A single isoleucine on a target loop is the most heavily shared residue of this site, with several hydrophobic and aromatic binder side chains gathered around it. The target is a KY-like immunoglobulin-like domain-containing protein from Rotaria sordida, and the binder is a nanobody. Every structure and binding outcome here is predicted by computation, not measured.

Target: MGLFDSSQGLAEVLIRASDSIDFTTSMQRIGHEVNKTTSLVQYDADRQLWQCLFVPQTGGFHTLTIYARKVKQMTTQSSTDDNTYPCVAELGLEVPATFSGAKTFPITYSTFSVHKCQILQPLDGSLKAGSKQTIHCRIPGAHCARLLVDGKWLPEIILKNDIFKTEFTVPKREIMVYVKFANKKNISSYDGLIKYSVH

Starting nanobody: EVQLVESGGGLVQPGGSLRLSCAASGGSVSTGLTGWFRQAPGKEREFVAAIILSSGWRAYADSVKGRFTISADNSKNTAYLQMNSLKPEDTAVYYCAKKNPRLRYDWGQGTLVTVSS

This is the structural model for those sequences.
């Protein structure tokens, strides 16, 4: 009995938390270095839960680590924080010794969890070159977003209902999603949000 | 930084027992993962056993299940590996390791276990 679903090749942890908390995660094969593309944490707005997904690459024992942070409050003392997330859970995961997998997730950046973003598709972090793909994401509070594809900016898309949805042909190199959030304090630059690799 | 010092290795006959200790300083055995690994001559280092004391989760390599027991004593900040029914193939340098908050392992220098008639 365990968290690992052999038929899907993944483990899932669901977290209910107050609006003032966000999370990061990692998975690590015991005794080995961490691979950041093997876990994904995002807010599932339909279920109102944080979804933590983990995809082991090999059999054996792994640890799942969940880090949590309170959203910063308006005090001068908070300006000295080092922006670290304290660890709030560490779980053991047993994966059958014969298991081998190649699934990965896209890389997400700090603004992704802070704004409770969600990737609806694709969840695969490595996209096939030349294929036609749709990126479909919920990005709360965003004004506009755009792709950086093979070093070239695609046209800016104004978001409606916090949805960024666009079709593209996968290039030879990585794809980046950049976003501009709607706020009155800062309108100047795009934030990096999601990175996909290409195979 | 956690410093780890192993002890309790030695020469023992097949079927015998040894208890390894891993004394920790600069960190606590009660937080995160503490584990034992071993490396036989000419082989890669392999996983033996691990404990996450806060949850009671324990894991063992198949080759040692039923013979080895990992435990920890928070009051002494020490992890233990009880090794029973030892076999010649258990001969190795045994290392204690502790996962640190940066998701890297701190390692001890090792203690030699030799199982030979």
């Amino acid at each position: 009995m365990g968290l690992f679903d052999s038929s899907q090749g993944l483990a899932e942890v669901l977290i209910r938390a107050s609006d003032s908390i966000d999370f990061t995660t990692s998975m690590q094969r015991i005794g080995h270095e961490v691979n950041k593309t093997t876990s994904l944490v995002q807010y599932d707005a339909d279920r109102q839960l944080w979804q933590c997904l983990f995809v082991p690459q090999t059999g054996g024992f792994h640890t799942l680590t969940i880090y949590a942070r309170k959203v910063k409050q308006m005090t001068t003392q908070s300006s000295t924080d080092d922006n670290t997330y304290p660890c709030v859970a560490e779980l053991g995961l047993e994966v059958p010794a014969t298991f081998s997998g190649a699934k990965t997730f896209p890389i997400t950046y700090s603004t992704f969890s802070v704004h409770k973003c969600q990737i609806l598709q694709p969840l695969d972090g490595s996209l096939k070159a030349g294929s036609k793909q749709t990126i479909h994401c919920r990005i709360p509070g965003a004004h506009c977003a755009r792709l950086l594809v093979d070093g070239k900016w695609l046209p800016e898309i104004i978001l409606k209902n916090d949805i960024f949805k666009t079709e593209f042909t996968v290039p030879k190199r990585e794809i980046m999603v950049y976003v501009k959030f709607a706020n009155k304090k800062n309108i100047s630059s795009y934030d990096g949000l999601i990175k996909y690799s290409v195979h | 930084e956690v410093q780890l010092v192993e002890s309790g290795g030695g020469l023992v006959q097949p079927g015998g027992s040894l208890r390894l200790s891993c004394a920790a300083s600069g960190g606590s055995v009660s937080t995160g993962l503490t584990g034992w690994f071993r490396q036989a001559p000419g082989k890669e280092r392999e996983f033996v056993a691990a404990i996450i004391l806060s949850s009671g989760w324990r894991a063992y390599a198949d080759s040692v299940k039923g013979r080895f027991t990992i435990s920890a004593d928070n009051s002494k900040n020490t992890a233990y590996l009880q090794m029973n029914s030892l076999k010649p193939e258990d001969t190795a340098v045994y290392y204690c390791a502790k996962k640190n908050p940066r998701l890297r392992y701190d390692w001890g220098q090792g203690t030699l276990v030799t199982v030979s008639s």

Numbering runs sequentially along each chain, without an antibody scheme. The isoleucine is the target's I30, contacted by the nanobody's L33, F47, W57 and Y105. On neighbouring strands, the target's Q28, T63 and E90 offer polar partners. Each variant makes replacements in the incumbent, the best nanobody so far, and is compared with it.

## Variant 1: Y105->Q

Y105, in CDR3, lies against the target's I30 and G31 and hydrogen bonds to the G31 backbone. With glutamine, predicted binding deteriorates. No reliable pose emerges, but an amide is probably a poor substitute for a flat ring against this loop.

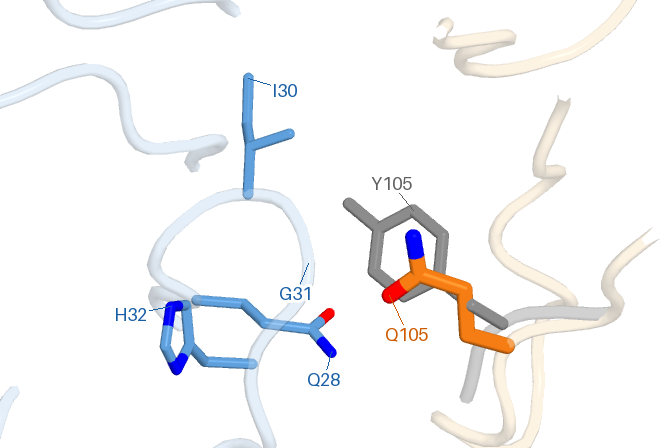
Y105->Q overlaid on the earlier pose near the target's I30 and G31, with the old side chain gray, the new one orange and target residues blue. The close-ups each come from a single predicted structure, whose polar contacts are dashed; the text follows the consensus of the predictions, so the two can differ.

## Variant 2: Y105->W

Tryptophan offers a larger ring in place of the tyrosine on the target's I30 and G31. Predicted affinity is reduced. The pose is again uncertain, and aromatic character alone seems insufficient.

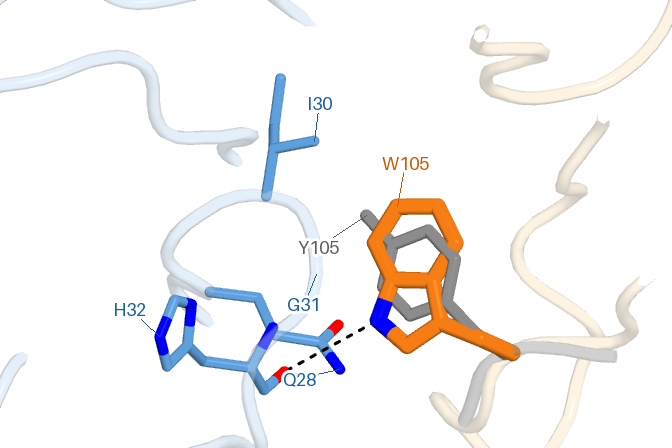
Y105->W beside the target's Q28, I30, G31 and H32.

## Variant 3: L103->D

L103, in CDR3, touches the target's V34 and makes a backbone hydrogen bond with Q28. For this binder, aspartate is predicted to help binding. It keeps both contacts and adds hydrogen bonds to the target's S26 and Y67, whose hydroxyls probably suit a carboxylate better than a leucine. The nanobody's K99 trades its hydrogen bond to the target's T63 for packing. D103 joins the incumbent.

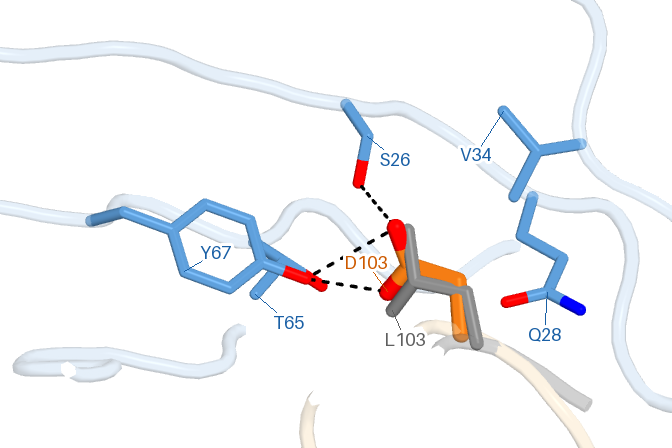
L103->D among the target's S26, Q28, V34 and Y67.

## Variant 4: L33->Y

L33, in CDR1, nestles against the target's I30 and T63. Introduced into the incumbent, tyrosine produces a large predicted loss in binding. The complex cannot be modelled confidently, but the ring may be too bulky for the space leucine fills.

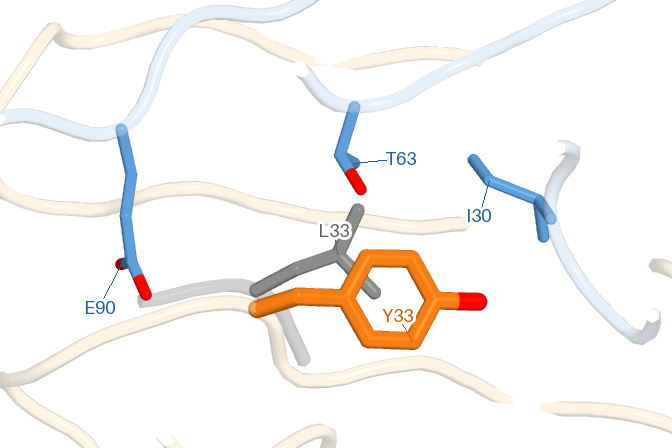
L33->Y near the target's I30, T63 and E90.

## Variant 5: L33->I and W57->L

L33 contacts the target's I30 and T63, while W57, in CDR2, covers I30, F61 and G92. With both replacements included, the binder is expected to fall far behind the incumbent. No dependable pose results. Both new side chains are hydrophobic, so shape and size probably matter, though neither replacement can be blamed individually.

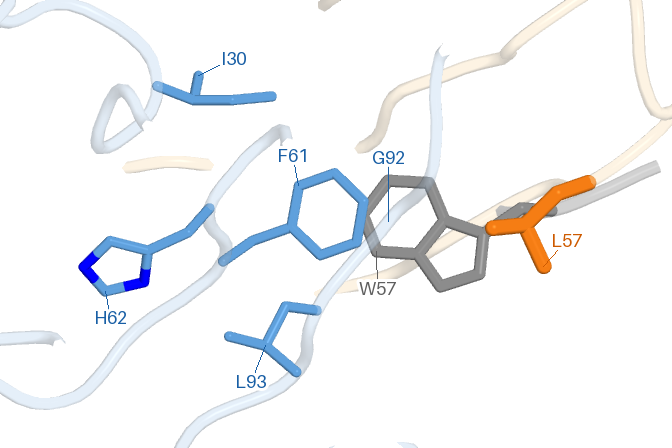
W57->L near the target's I30, F61 and G92.

## Variant 6: D103->V

D103 hydrogen bonds to the target's S26 and Y67, besides contacting Q28 and V34. With valine, modelled binding deteriorates. The Q28 and V34 contacts survive, and the nanobody's K99 regains its bond to the target's T63, but the bonds to S26 and Y67 disappear. This supports the idea that they account for aspartate's advantage.

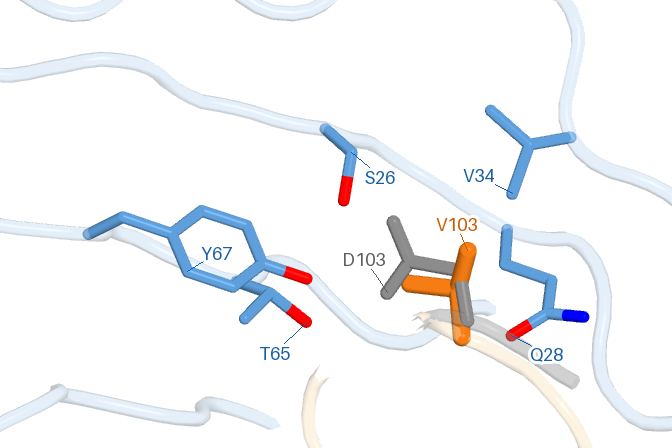
D103->V among the target's S26, Q28, V34 and Y67.

## Variant 7: L33->M and Y105->W

L33 and Y105 both touch the target's I30, with L33 also reaching T63 and Y105 reaching G31. Predicted affinity after the two replacements is greatly reduced. Without a trustworthy pose, one can only suspect that reshaping two neighbours of I30 spoils the fit around it.

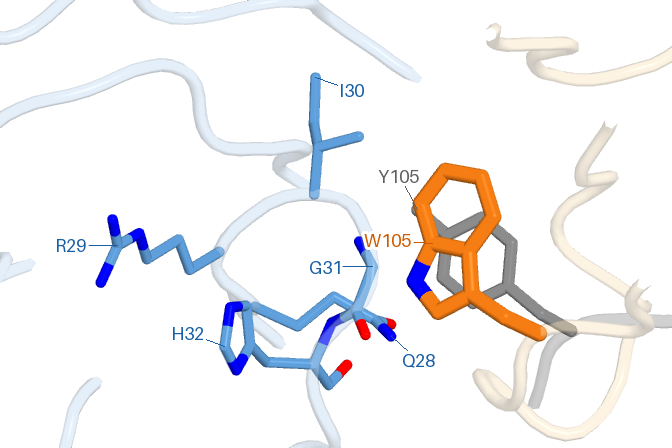
Y105->W, one of the two replacements, near the target's I30 and G31.

## Variant 8: D103->Y

Tyrosine brings a hydroxyl on a large ring to the place where D103 bonds with the target's S26, Y67 and Q28. It is predicted to hinder binding. Y103 makes no consistent contact with the target, which suggests that a polar group helps here only on a side chain that fits.

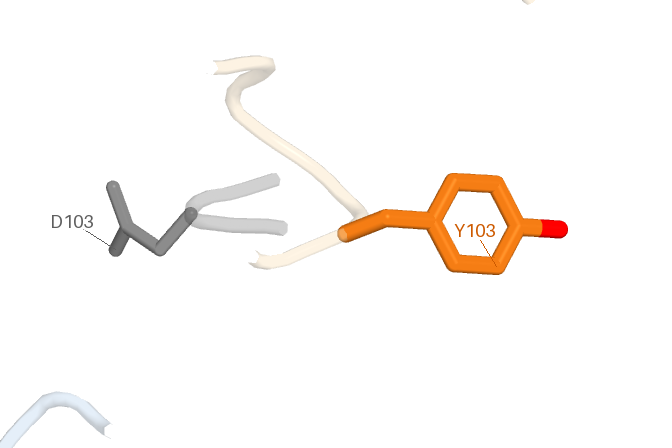
D103->Y, with the earlier binder overlaid on the new pose.

## Variant 9: Y105->W

Tryptophan again replaces the tyrosine on the target's I30 and G31, now as a single replacement in the incumbent carrying D103. It produces a computed loss in binding. This time a pose is available: W105 still rests on both residues but lacks the hydrogen bond to the G31 backbone, and the nanobody's L33 loses touch with the target's T63. Tyrosine seems to supply packing and a well-placed bond together.

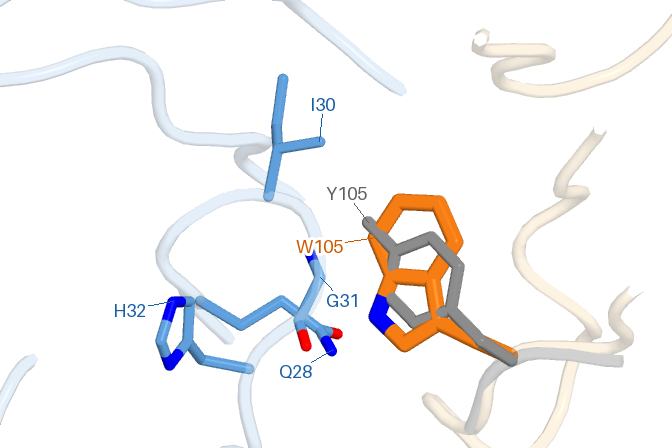
Y105->W with the target's Q28, I30, G31 and H32.

## Variant 10: R102->G

R102, in CDR3, has no persistent contact with the target. With glycine here, the binder is expected to track the incumbent closely. G102 only grazes the target's Y67, and the arginine apparently contributes little. The incumbent keeps R102.

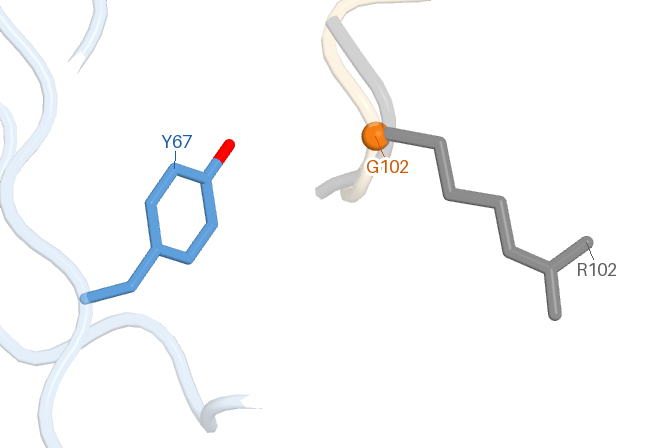
R102->G near the target's Y67.

## Variant 11: A59->F and P101->M

A59, in CDR2, sits against the target's F61, and the backbone of P101, in CDR3, hydrogen bonds to the target's Y67. With this pair, predicted binding deteriorates sharply and the pose is unresolved. Phenylalanine may crowd F61, or losing proline may loosen CDR3; the variant cannot separate these possibilities.

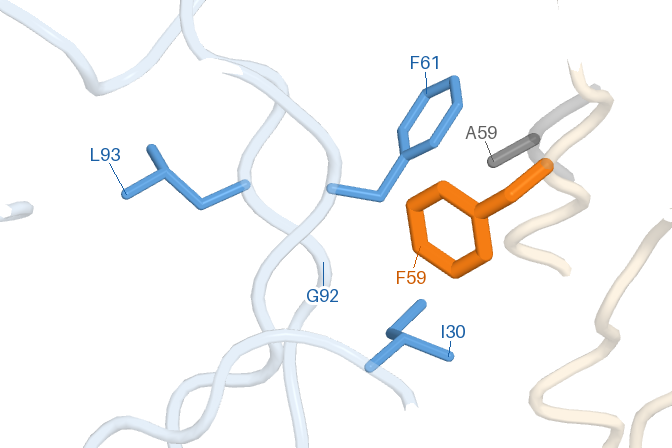
A59->F near the target's I30, F61, G92 and L93.

## Variant 12: Y105->N

Asparagine puts a short amide where Y105 packs against the target's I30 and G31. Predicted affinity is greatly reduced, with no convincing pose. Like glutamine it can form hydrogen bonds, but it probably covers even less of the loop.

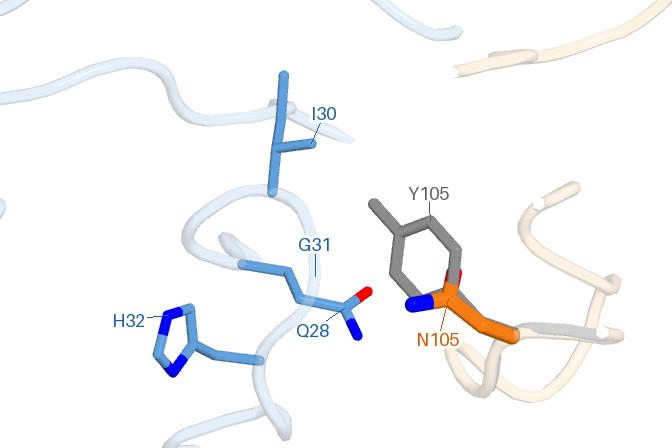
Y105->N overlaid on the earlier pose, near the target's I30 and G31.

## Variant 13: K99->H

K99, in CDR3, forms a salt bridge with the target's E90, hydrogen bonds to T65 and lies along Q28 and T63. Histidine is predicted to hinder binding. The pose is uncertain, but a rigid, mostly neutral ring may fit poorly among these polar partners.

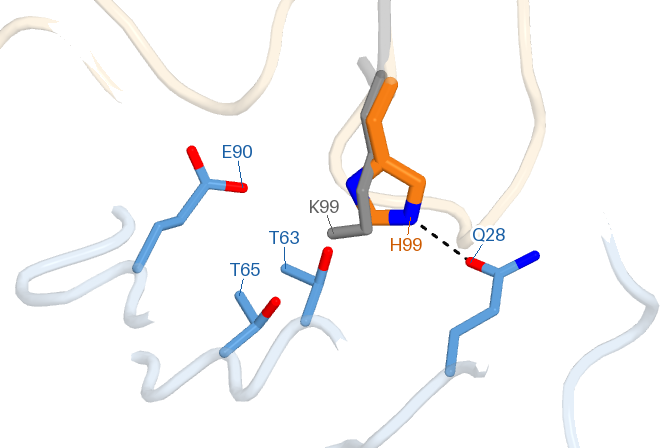
K99->H among the target's Q28, T63, T65 and E90.

## Variant 14: G32->R

G32, in CDR1, only brushes the target's E90. Introduced into the incumbent, arginine produces a predicted gain in binding. R32 packs against the target's C87 and E90 and forms a salt bridge with E90, while the backbone of the nanobody's L33 gains a hydrogen bond to that glutamate. K99 shifts its hydrogen bonding from the target's T65 to Q28 and T63. A long, positive side chain likely exploits an acidic partner that glycine left underused. R32 is carried forward alongside D103.

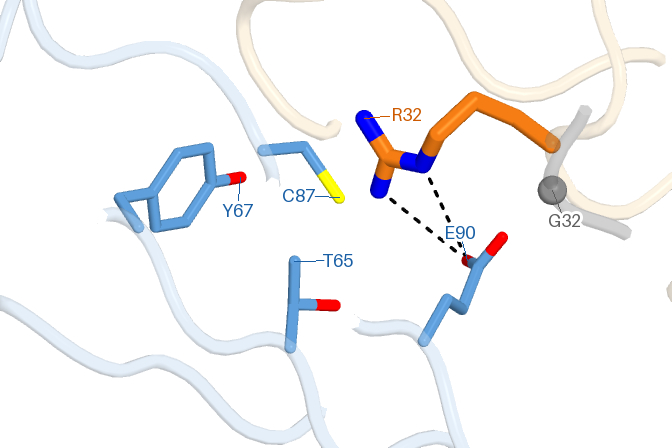
G32->R near the target's T65, Y67, C87 and E90.

## Variant 15: P101->Q

In the new incumbent, P101 makes only glancing contact with the target's Y67. With glutamine, the binder is expected to perform about as well. Q101 likewise just skims Y67, so the proline ring appears dispensable, but nothing is gained and the incumbent stands.

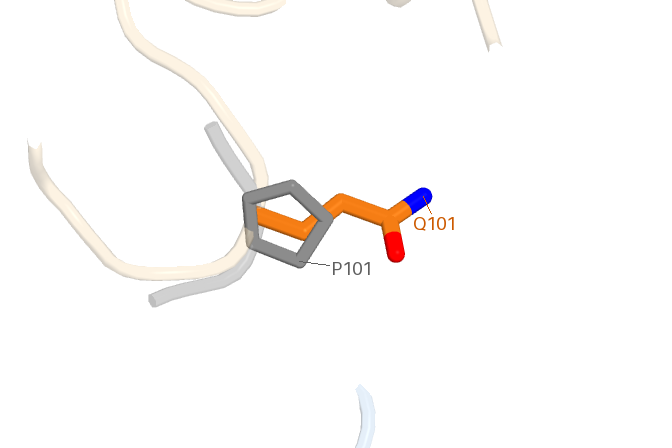
The replacement P101->Q in close-up.

## Variant 16: R32->V

R32 lies against the target's C87 and pairs with E90. With valine, computed binding deteriorates. V32 hardly reaches E90, and the salt bridge and C87 contact are gone. New contacts from the nanobody's K99, P101 and D103, to the target's T65, Y67 and Q28 respectively, do not compensate. Arginine's reach and charge are therefore the likely source of its benefit.

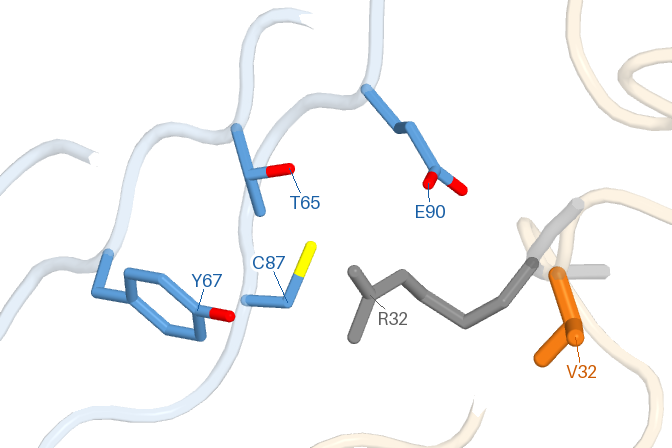
R32->V near the target's T65, Y67, C87 and E90.

## Variant 17: A59->D and Y105->H

A59 touches the target's F61, and Y105 packs and hydrogen bonds at the target's G31. Predicted affinity after these replacements is greatly reduced, and no secure pose is found. A carboxylate beside F61 could be costly, and histidine may not reproduce tyrosine's fit, but their separate effects are unknown.

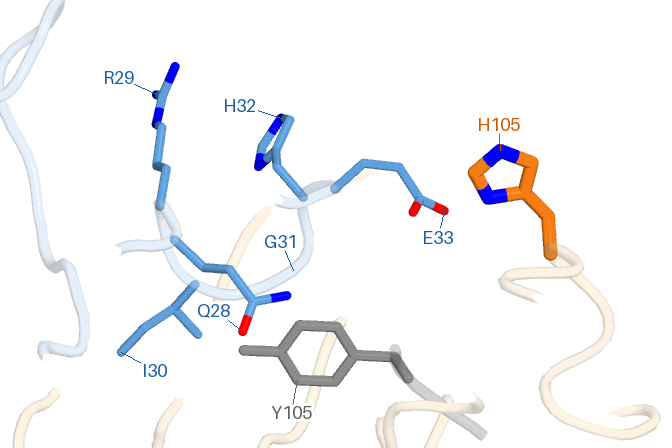
Y105->H overlaid on the earlier pose, near the target's I30, G31 and H32.

## Variant 18: K99->S and P101->E

K99 hydrogen bonds to the target's Q28 and T63 and forms a salt bridge with E90, while P101 grazes Y67. For this binder, the pair is predicted to help binding greatly. S99 hydrogen bonds to the target's E90, and E101 to the backbone of C87. Lysine's contacts are lost, as is the backbone bond from the nanobody's D103 to the target's Q28.

With R32 already pairing with E90, a second positive charge may be unnecessary, and a small serine may fit where histidine did not. The contacts alone do not explain so large a gain, however, and neither replacement can take sole credit. Both are kept.

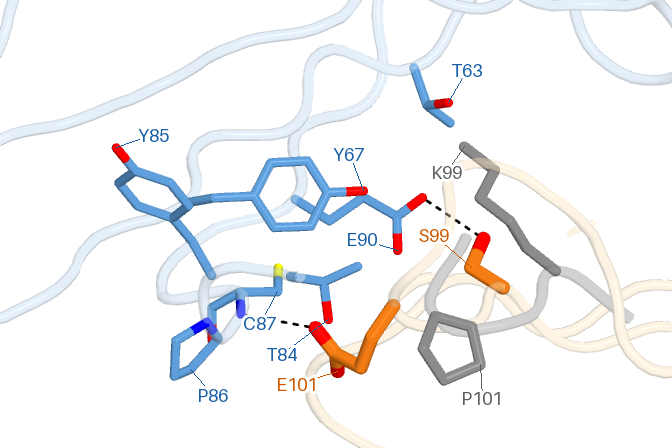
K99->S and P101->E near the target's T63, Y67, C87 and E90.

## The resulting nanobody

The best design overall carries G32->R, K99->S, P101->E and L103->D. Its interface is modelled with confidence, and it is predicted to bind far better than the starting nanobody.

Final nanobody: EVQLVESGGGLVQPGGSLRLSCAASGGSVSTRLTGWFRQAPGKEREFVAAIILSSGWRAYADSVKGRFTISADNSKNTAYLQMNSLKPEDTAVYYCAKSNERDRYDWGQGTLVTVSS

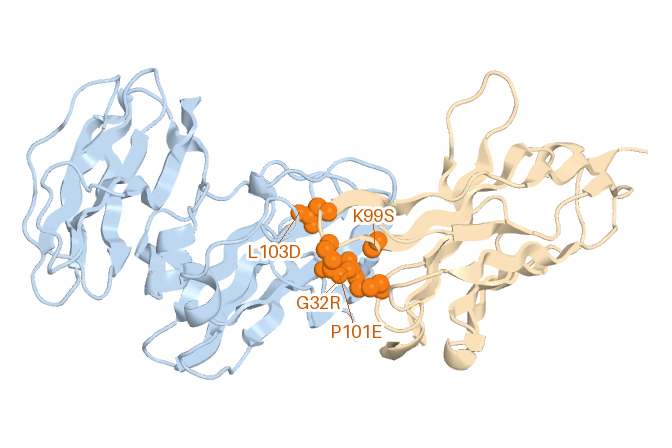
The whole final complex, with the target pale blue, the binder pale orange and side chains that differ from the start as orange spheres.

## What this target wants

The predictions favor preserving the hydrophobic core around the target's I30, G31 and F61. On the nanobody, this means leucine at 33, tryptophan at 57, a small alanine at 59 and tyrosine at 105, supported by the untested F37, F47 and I52. The evidence is strongest for Y105, which combines a ring with a hydrogen bond to the target's backbone. W57 and A59 were replaced only alongside other residues, so their requirements are less certain.

The predicted gains lie in the polar surroundings. Nanobody position 32 favors a long, positive side chain reaching the target's E90, and position 103 a short carboxylate for the target's S26 and Y67. With R32 present, serine at 99 and glutamate at 101 are favored as a pair, bonding to the target's E90 and C87 backbone. Position 102 appears to matter little.

The predictions argue against amides or tryptophan at nanobody position 105, tyrosine at 33, histidine at 99, valine at 32, and hydrophobic or bulky residues at 103. They favor leaving the core's shape intact and matching each polar target group with a side chain of suitable length and charge.